Biochemist: How does the starting minibinder sit on the chromosome partitioning protein ParA from Rothia?

Target: MKKLWAPGVFLSTGFLLAGCAGSTSSTQATPSLEAQQNISAAATVDTQATEKVDSMISTSDNVERAYQHLASECMVSKGYPDRKTYYMVETFPVRSLLSPQPLSVEYARNSGYPSPTPPSRYASLEGSINMTEQEGKAYYGDNGKGGCREEAELKLYGSETLAGTQEEVTKKLLPYIRVSVSDGAYSSLDDEWARCMAERGYTYSSSDIAYDAVRGTPTEQQTAIDDATCREKINFEEKTGQVLDAYMTTFLEKEQGLIEQVTTAKKTAEENARKILS

Starting design: MDKEIEEAMKFLEKEFPEFRDEEVEIIIDMVRELIELYEKMKKSGTWTPEQDRLLARQRRFVERLADPRDKKLYILVKKLFDLIEKDREERE

Predicted starting complex, target first:
Amino acid sequence: MKKLWAPGVFLSTGFLLAGCAGSTSSTQATPSLEAQQNISAAATVDTQATEKVDSMISTSDNVERAYQHLASECMVSKGYPDRKTYYMVETFPVRSLLSPQPLSVEYARNSGYPSPTPPSRYASLEGSINMTEQEGKAYYGDNGKGGCREEAELKLYGSETLAGTQEEVTKKLLPYIRVSVSDGAYSSLDDEWARCMAERGYTYSSSDIAYDAVRGTPTEQQTAIDDATCREKINFEEKTGQVLDAYMTTFLEKEQGLIEQVTTAKKTAEENARKILS
Amino acid sequence: MDKEIEEAMKFLEKEFPEFRDEEVEIIIDMVRELIELYEKMKKSGTWTPEQDRLLARQRRFVERLADPRDKKLYILVKKLFDLIEKDREERE
């Protein structure tokens, strides 16, 4: 089995289809992914949970620079160019992985909609797009094993277990983020937002849909202003942040051993990175 | 449109064989799952605004995961999702 999150996780999507037909009885609620794999919003919410998760998944500049140095050195030793663009997976605040992107009236007035994806610090660097298949195998190895990426990670983290920490966090965290946007509170907030937008003459059911409809057109800026205005009226971003906090609280409660492992991995990698870069 | 989406998915899978890494495989599996969800919505005829919004959110989530991972992956994922959006718009 090559998939990190078992095949059964998305079979709960029949869950979405069955919910339309099979669960119309007494609940009336749209089926949500949080019922899958015992994921639910926490009863007692830590209002700093998302911030704690963001801190947990961040990578320091020293670790990133040391990684690029080690990976480039390994690839050069195998006869490939010194690209200086081999990078660790960039992480973003969890909230920024969700949609819609935060949008203020002031930003909309000046710039319209922000980019639908966060800017990547790798956007100006050569990337893996230019790798041949043989170069890619030398870097990635077979299923992430035996390549210069793994060698650099082992030198930074000191062990296979600590080097695998980021992937383990990704596997454990992603379902919580995905389930959070299926919470009924999101649908309720989208409905409130859409009603506000309808008062202004729009027919969009969500901000993401509005963005897709107007991006690059003469109406983009005015649509973004109205979108942001409607978000402010209903406290959309604060309330969706509270929903996310509830699911991040559950994640932190269930994964305390993983949190300890992350702390050790980050300390080890920082110490080794400082030695490598000195 | 279904043929274009299928061809784009095959091309994505060809460009990223399983030898890369597990995080790329997760992202490609998420793309596949979203295509399957979209196809089920089409077949069932049970389009709701909530399903539209969920599809849009999940698409953006996958795009944001792909971007820092691999720029080629991001470009191909984005192209595939743009095809899905175009197909959806033509149905409306």

Structural biologist: All structures and binding outcomes here are predictions, with no measurements behind them. Binder helix 3 supplies much of the interface: F61 lies against target L97, L174, I177 and R178, while binder R53 and R57 form salt bridges with target D190. Helix 2 runs past target K171 and R178.

Biochemist: The opening round is R20H/D21N/L65S. What happens?

Structural biologist: Binder loop residues R20 and D21 touch target Y140, D21 pairs with target R149, and L65 in helix 3 meets target L97 and L174. Predicted binding is weaker, so the start remains the current lead. H20 and N21 have no steady partners, and S65 only grazes target L16. Losing charge pairing or hydrophobic contact could be responsible, but the replacements aren't separated.

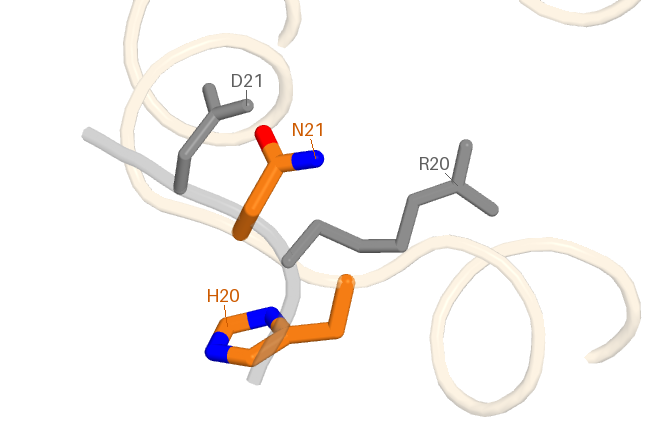
R20H and D21N, old side chains gray and new ones orange; target residues, blue elsewhere, are too distant to appear. The close-ups each come from a single predicted structure, whose polar contacts are dashed; a bond that most other predictions lack is treated as absent in the text.

Biochemist: What about F19N, in that loop?

Structural biologist: F19 skims the target around Y140. Predicted binding is about the same. N19 just brushes target N143, suggesting the ring contributes little.

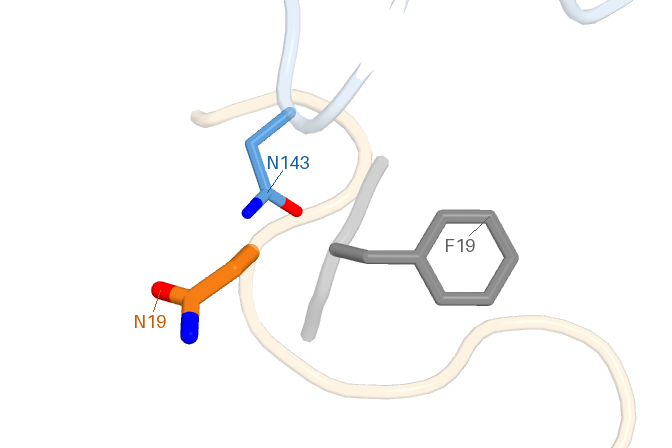
F19N with target N143.

Biochemist: And R60N, in helix 3?

Structural biologist: R60 touches target S99 and pairs with D212, but lies near the target's positive R215. The variant is a better predicted binder and becomes the current lead. N60 hydrogen-bonds to target D208 and D212, and binder R57 gains a salt bridge to D208. A neutral amide probably suits these acids while avoiding repulsion from R215.

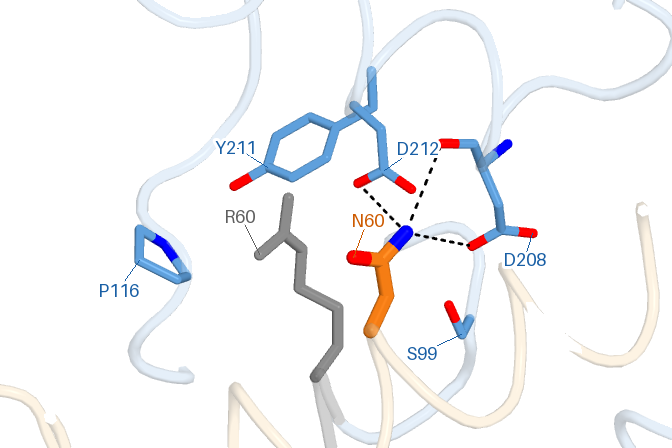
R60N with target S99, D208 and D212.

Biochemist: What does D67W do?

Structural biologist: D67, late in helix 3, lightly touches target T117. Predicted binding hardly changes. W67 rests against T117 and hydrogen-bonds to it, so added contact need not bring a gain.

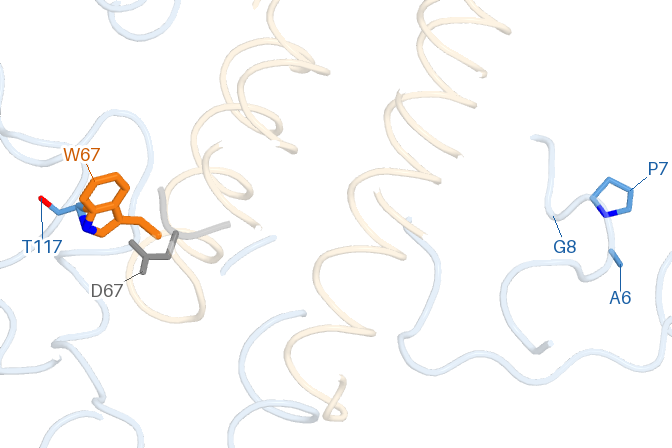
D67W with target A6, P7, G8 and T117.

Biochemist: How does Q58H fare?

Structural biologist: Q58, in helix 3, hydrogen-bonds to target R178 and S182. Histidine makes a poorer predicted binder. It keeps only glancing contact with both, perhaps because its ring cannot reproduce the flexible amide's bonding geometry.

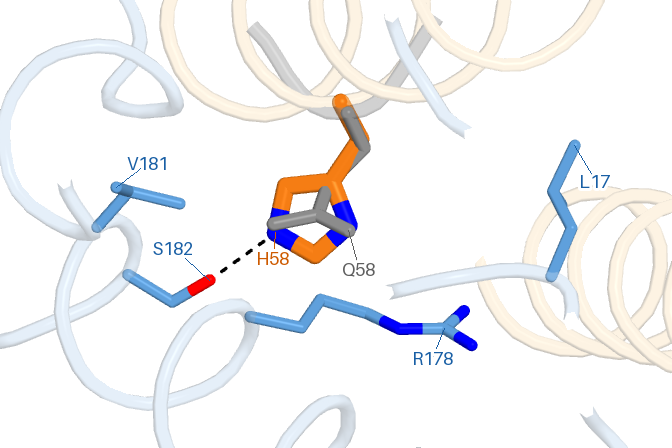
Q58H with target R178, V181 and S182.

Biochemist: What comes of K40R/P68F/E85K, spanning helices 2, 3 and 4?

Structural biologist: K40 grazes target C20 and A21, P68 grazes target T117, and E85 has no steady partner. Predicted binding is stronger, and all three carry forward. R40 remains peripheral, F68 nestles against target F92, S96, L97 and T117, and K85 forms a salt bridge with target D212. Aromatic packing and charge pairing may both help, though neither is isolated.

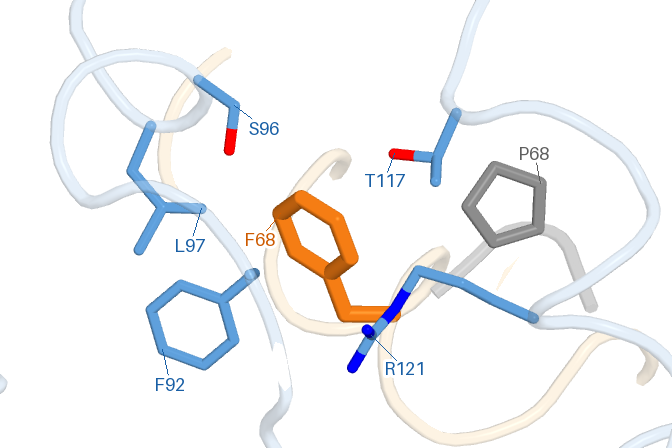
P68F with target F92, S96, L97 and T117.

Biochemist: And E33Q, in helix 2?

Structural biologist: E33 contacts target S32 and the L33 backbone, and forms a salt bridge with target R178. The prediction is level with the current lead. Q33 hydrogen-bonds to R178, which may compensate for the lost charge pair.

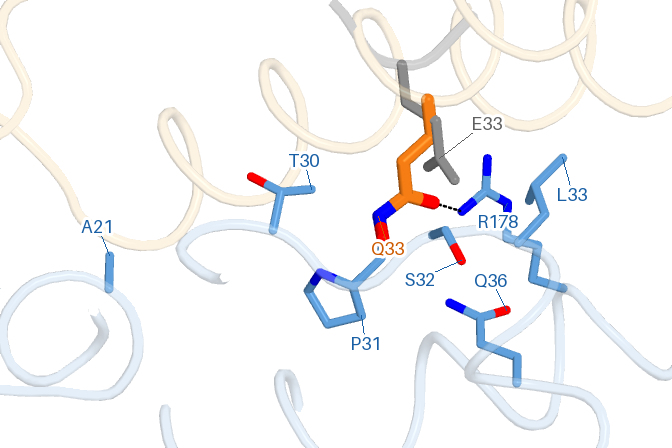
E33Q with target S32, L33 and R178.

Biochemist: Back in the loop, what about F19L?

Structural biologist: F19 now rests on target Y140. Predicted binding stays similar. Leucine keeps that contact, so a smaller hydrophobic group seems sufficient.

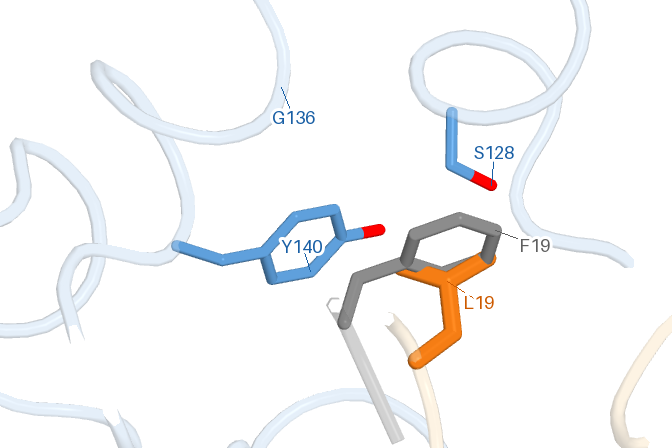
F19L with target G136 and Y140.

Biochemist: What follows from I26L?

Structural biologist: I26, in helix 2, leans on target K171. There is little change in predicted binding. L26 only skims target L174, suggesting the original contact carries little weight.

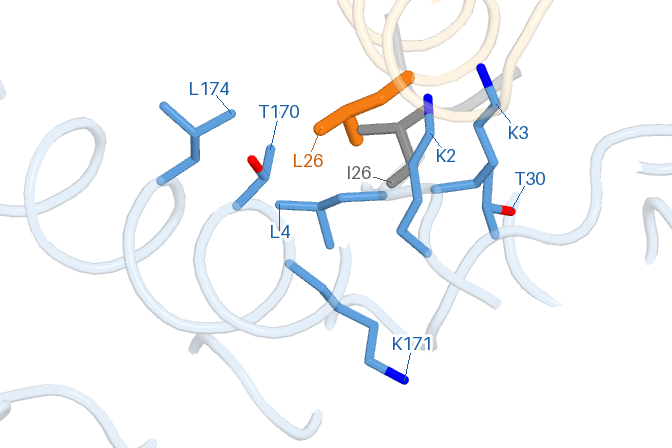
I26L with target K171 and L174.

Biochemist: And E23Q, a turn earlier?

Structural biologist: E23 touches target E167 and sits near another target acid, E90. This is a comparable predicted binder. Q23 sheds the charge and hydrogen-bonds to target T170; the contacts don't explain why that brings no gain.

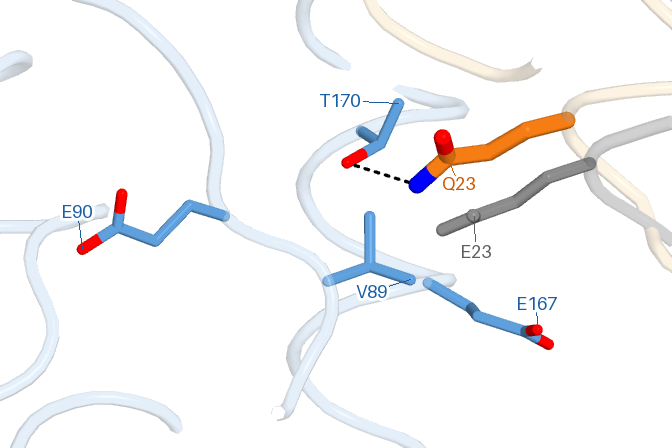
E23Q with target E90, E167 and T170.

Biochemist: How about R57Q, in helix 3?

Structural biologist: R57 lies along target S99, V181 and Y186, bonds to the V181 backbone, and pairs with target D190 and D208. Predicted binding comes out weaker. Q57 touches S99, V181 and D208 but loses the salt bridges and backbone bond. This acidic site probably needs arginine's charge and reach.

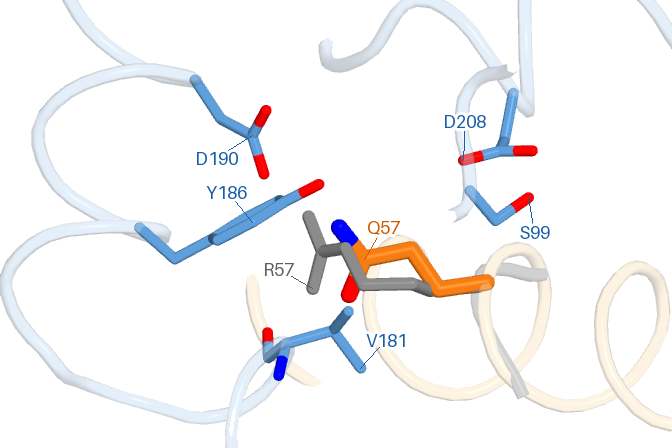
R57Q with target V181, Y186, D190 and D208.

Biochemist: What happens with M30W, in helix 2?

Structural biologist: M30 rests against target R178. Tryptophan gives a better predicted binder, which becomes the current lead. W30 spreads across target L174, P175 and R178. Its broad ring likely covers this patch, including arginine's nonpolar stem, more fully.

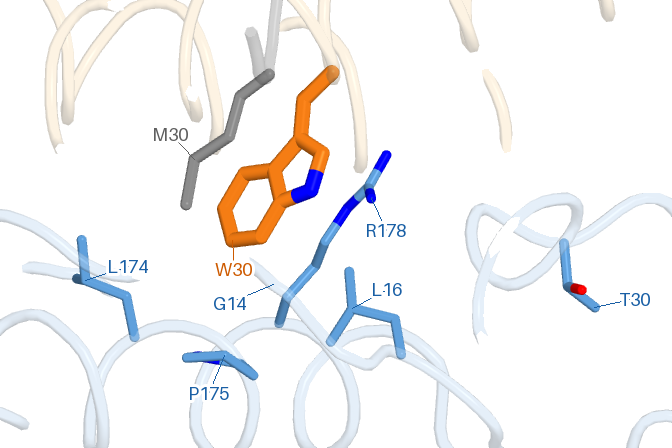
M30W with target L174, P175 and R178.

Biochemist: And L37F, further along?

Structural biologist: L37 touches target A29. Predicted binding is essentially unchanged. F37 meets target P31, S32 and L33 instead, apparently an even trade.

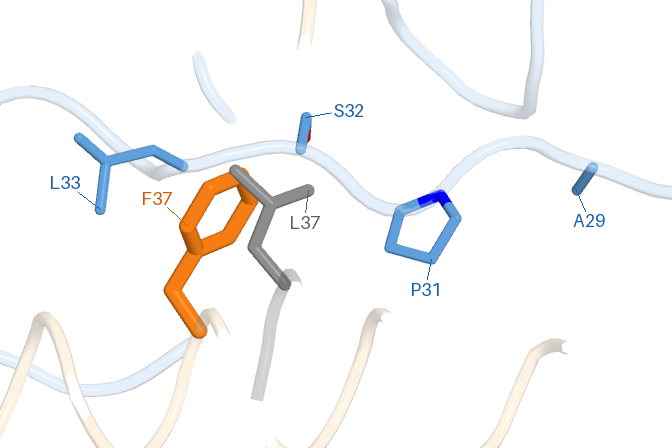
L37F with target A29, P31, S32 and L33.

Biochemist: What does R64H do in helix 3?

Structural biologist: R64 hydrogen-bonds to target Q101 and the backbone of L97 and L98. The variant is much the same as a predicted binder. H64 keeps only Q101, so the backbone bonds may be dispensable, or offset by a salt bridge from binder D21 to target R149 in the shifted pose.

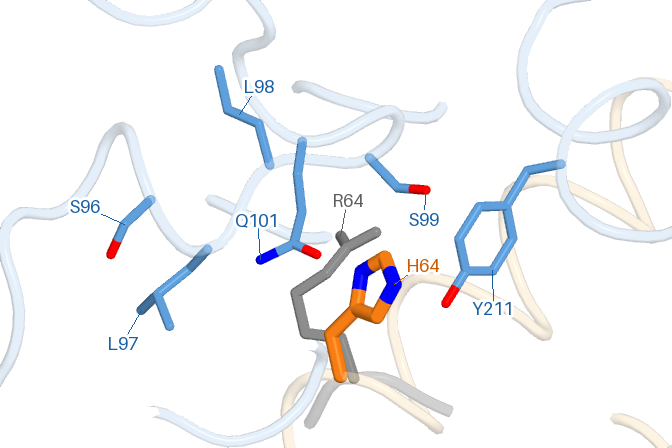
R64H with target L97, L98 and Q101.

Biochemist: And the combination L37F/S44T/R64H?

Structural biologist: L37 and R64 start with those same partners, while S44, in helix 2, has no steady one. Predicted binding again matches the current lead. F37 and H64 repeat their contacts, and T44 reaches target P31. Extra contact around that stretch seems to add little.

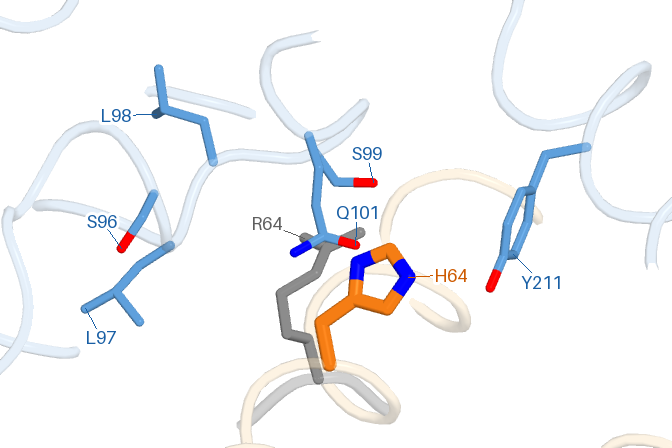
R64H in the combined variant, with target L97, L98 and Q101.

Biochemist: What about K71D, in helix 4?

Structural biologist: K71 only brushes target E126. Reversing its charge leaves predicted binding about level. D71 has no steady partner, consistent with a peripheral position.

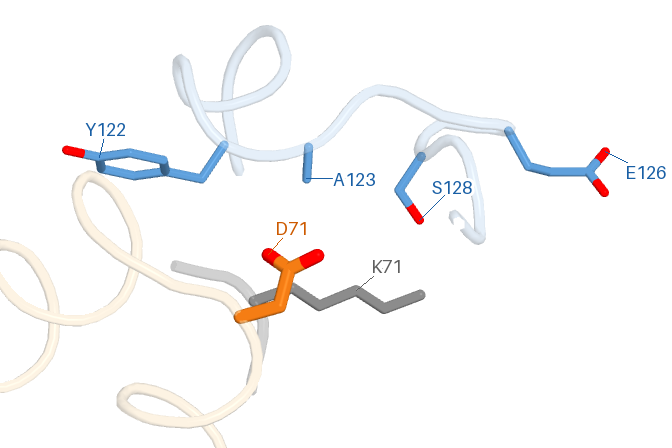
K71D with target Y122, E126 and S128.

Biochemist: How does the round with W30Y/D52L/R69Q go?

Structural biologist: W30 covers target L174, P175 and R178; in helix 3, D52 grazes target I209 and R69 grazes target R121. Predicted binding is far weaker. Y30 retains only R178, while L52 and Q69 make scant contact, and binder Q58 loses its bond to target S182. Reduced coverage by the smaller ring is a plausible cause, but the other replacements may share the blame.

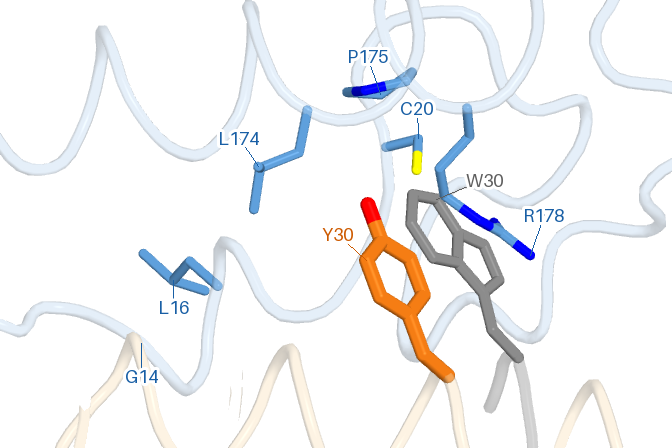
W30Y with target L174, P175 and R178.

Biochemist: Which design comes out best overall?

Structural biologist: The one carrying M30W/K40R/R60N/P68F/E85K. It is a far better predicted binder than the start, with a confidently modelled interface.

Final design: MDKEIEEAMKFLEKEFPEFRDEEVEIIIDWVRELIELYERMKKSGTWTPEQDRLLARQRNFVERLADFRDKKLYILVKKLFDLIKKDREERE

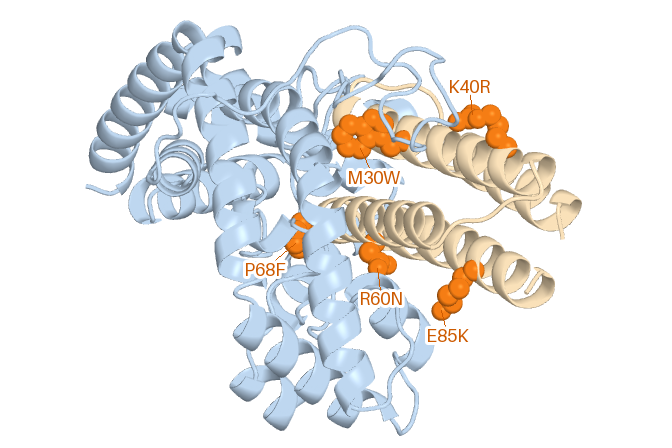
The final complex, with the target pale blue, the binder pale orange and side chains that differ from the start as orange spheres.

Biochemist: So what does this target want from a binder?

Structural biologist: The predictions favor a helix 3 matched to the target's polar groups: a long, positive arginine at 57 for target D190, glutamine at 58 for target R178 and S182, and a neutral asparagine at 60 for target D208. Binder R53 and F61 also sit centrally, though no round varies them.

They also favor broad rings on the neighboring nonpolar surface, especially tryptophan at 30 over target L174 and P175. Phenylalanine at 68, against target F92 and L97, and lysine at 85, near target D212, are supported only together with K40R.

Binder positions 19, 23, 26, 33, 37, 44, 64, 67 and 71 tolerate the replacements tried without predicted gain. The changes to avoid are those that give up the charge at 57 or the hydrogen bonds at 58 and, less certainly because they come in combinations, those that shrink the ring at 30 or strip contacts from 20, 21 and 65.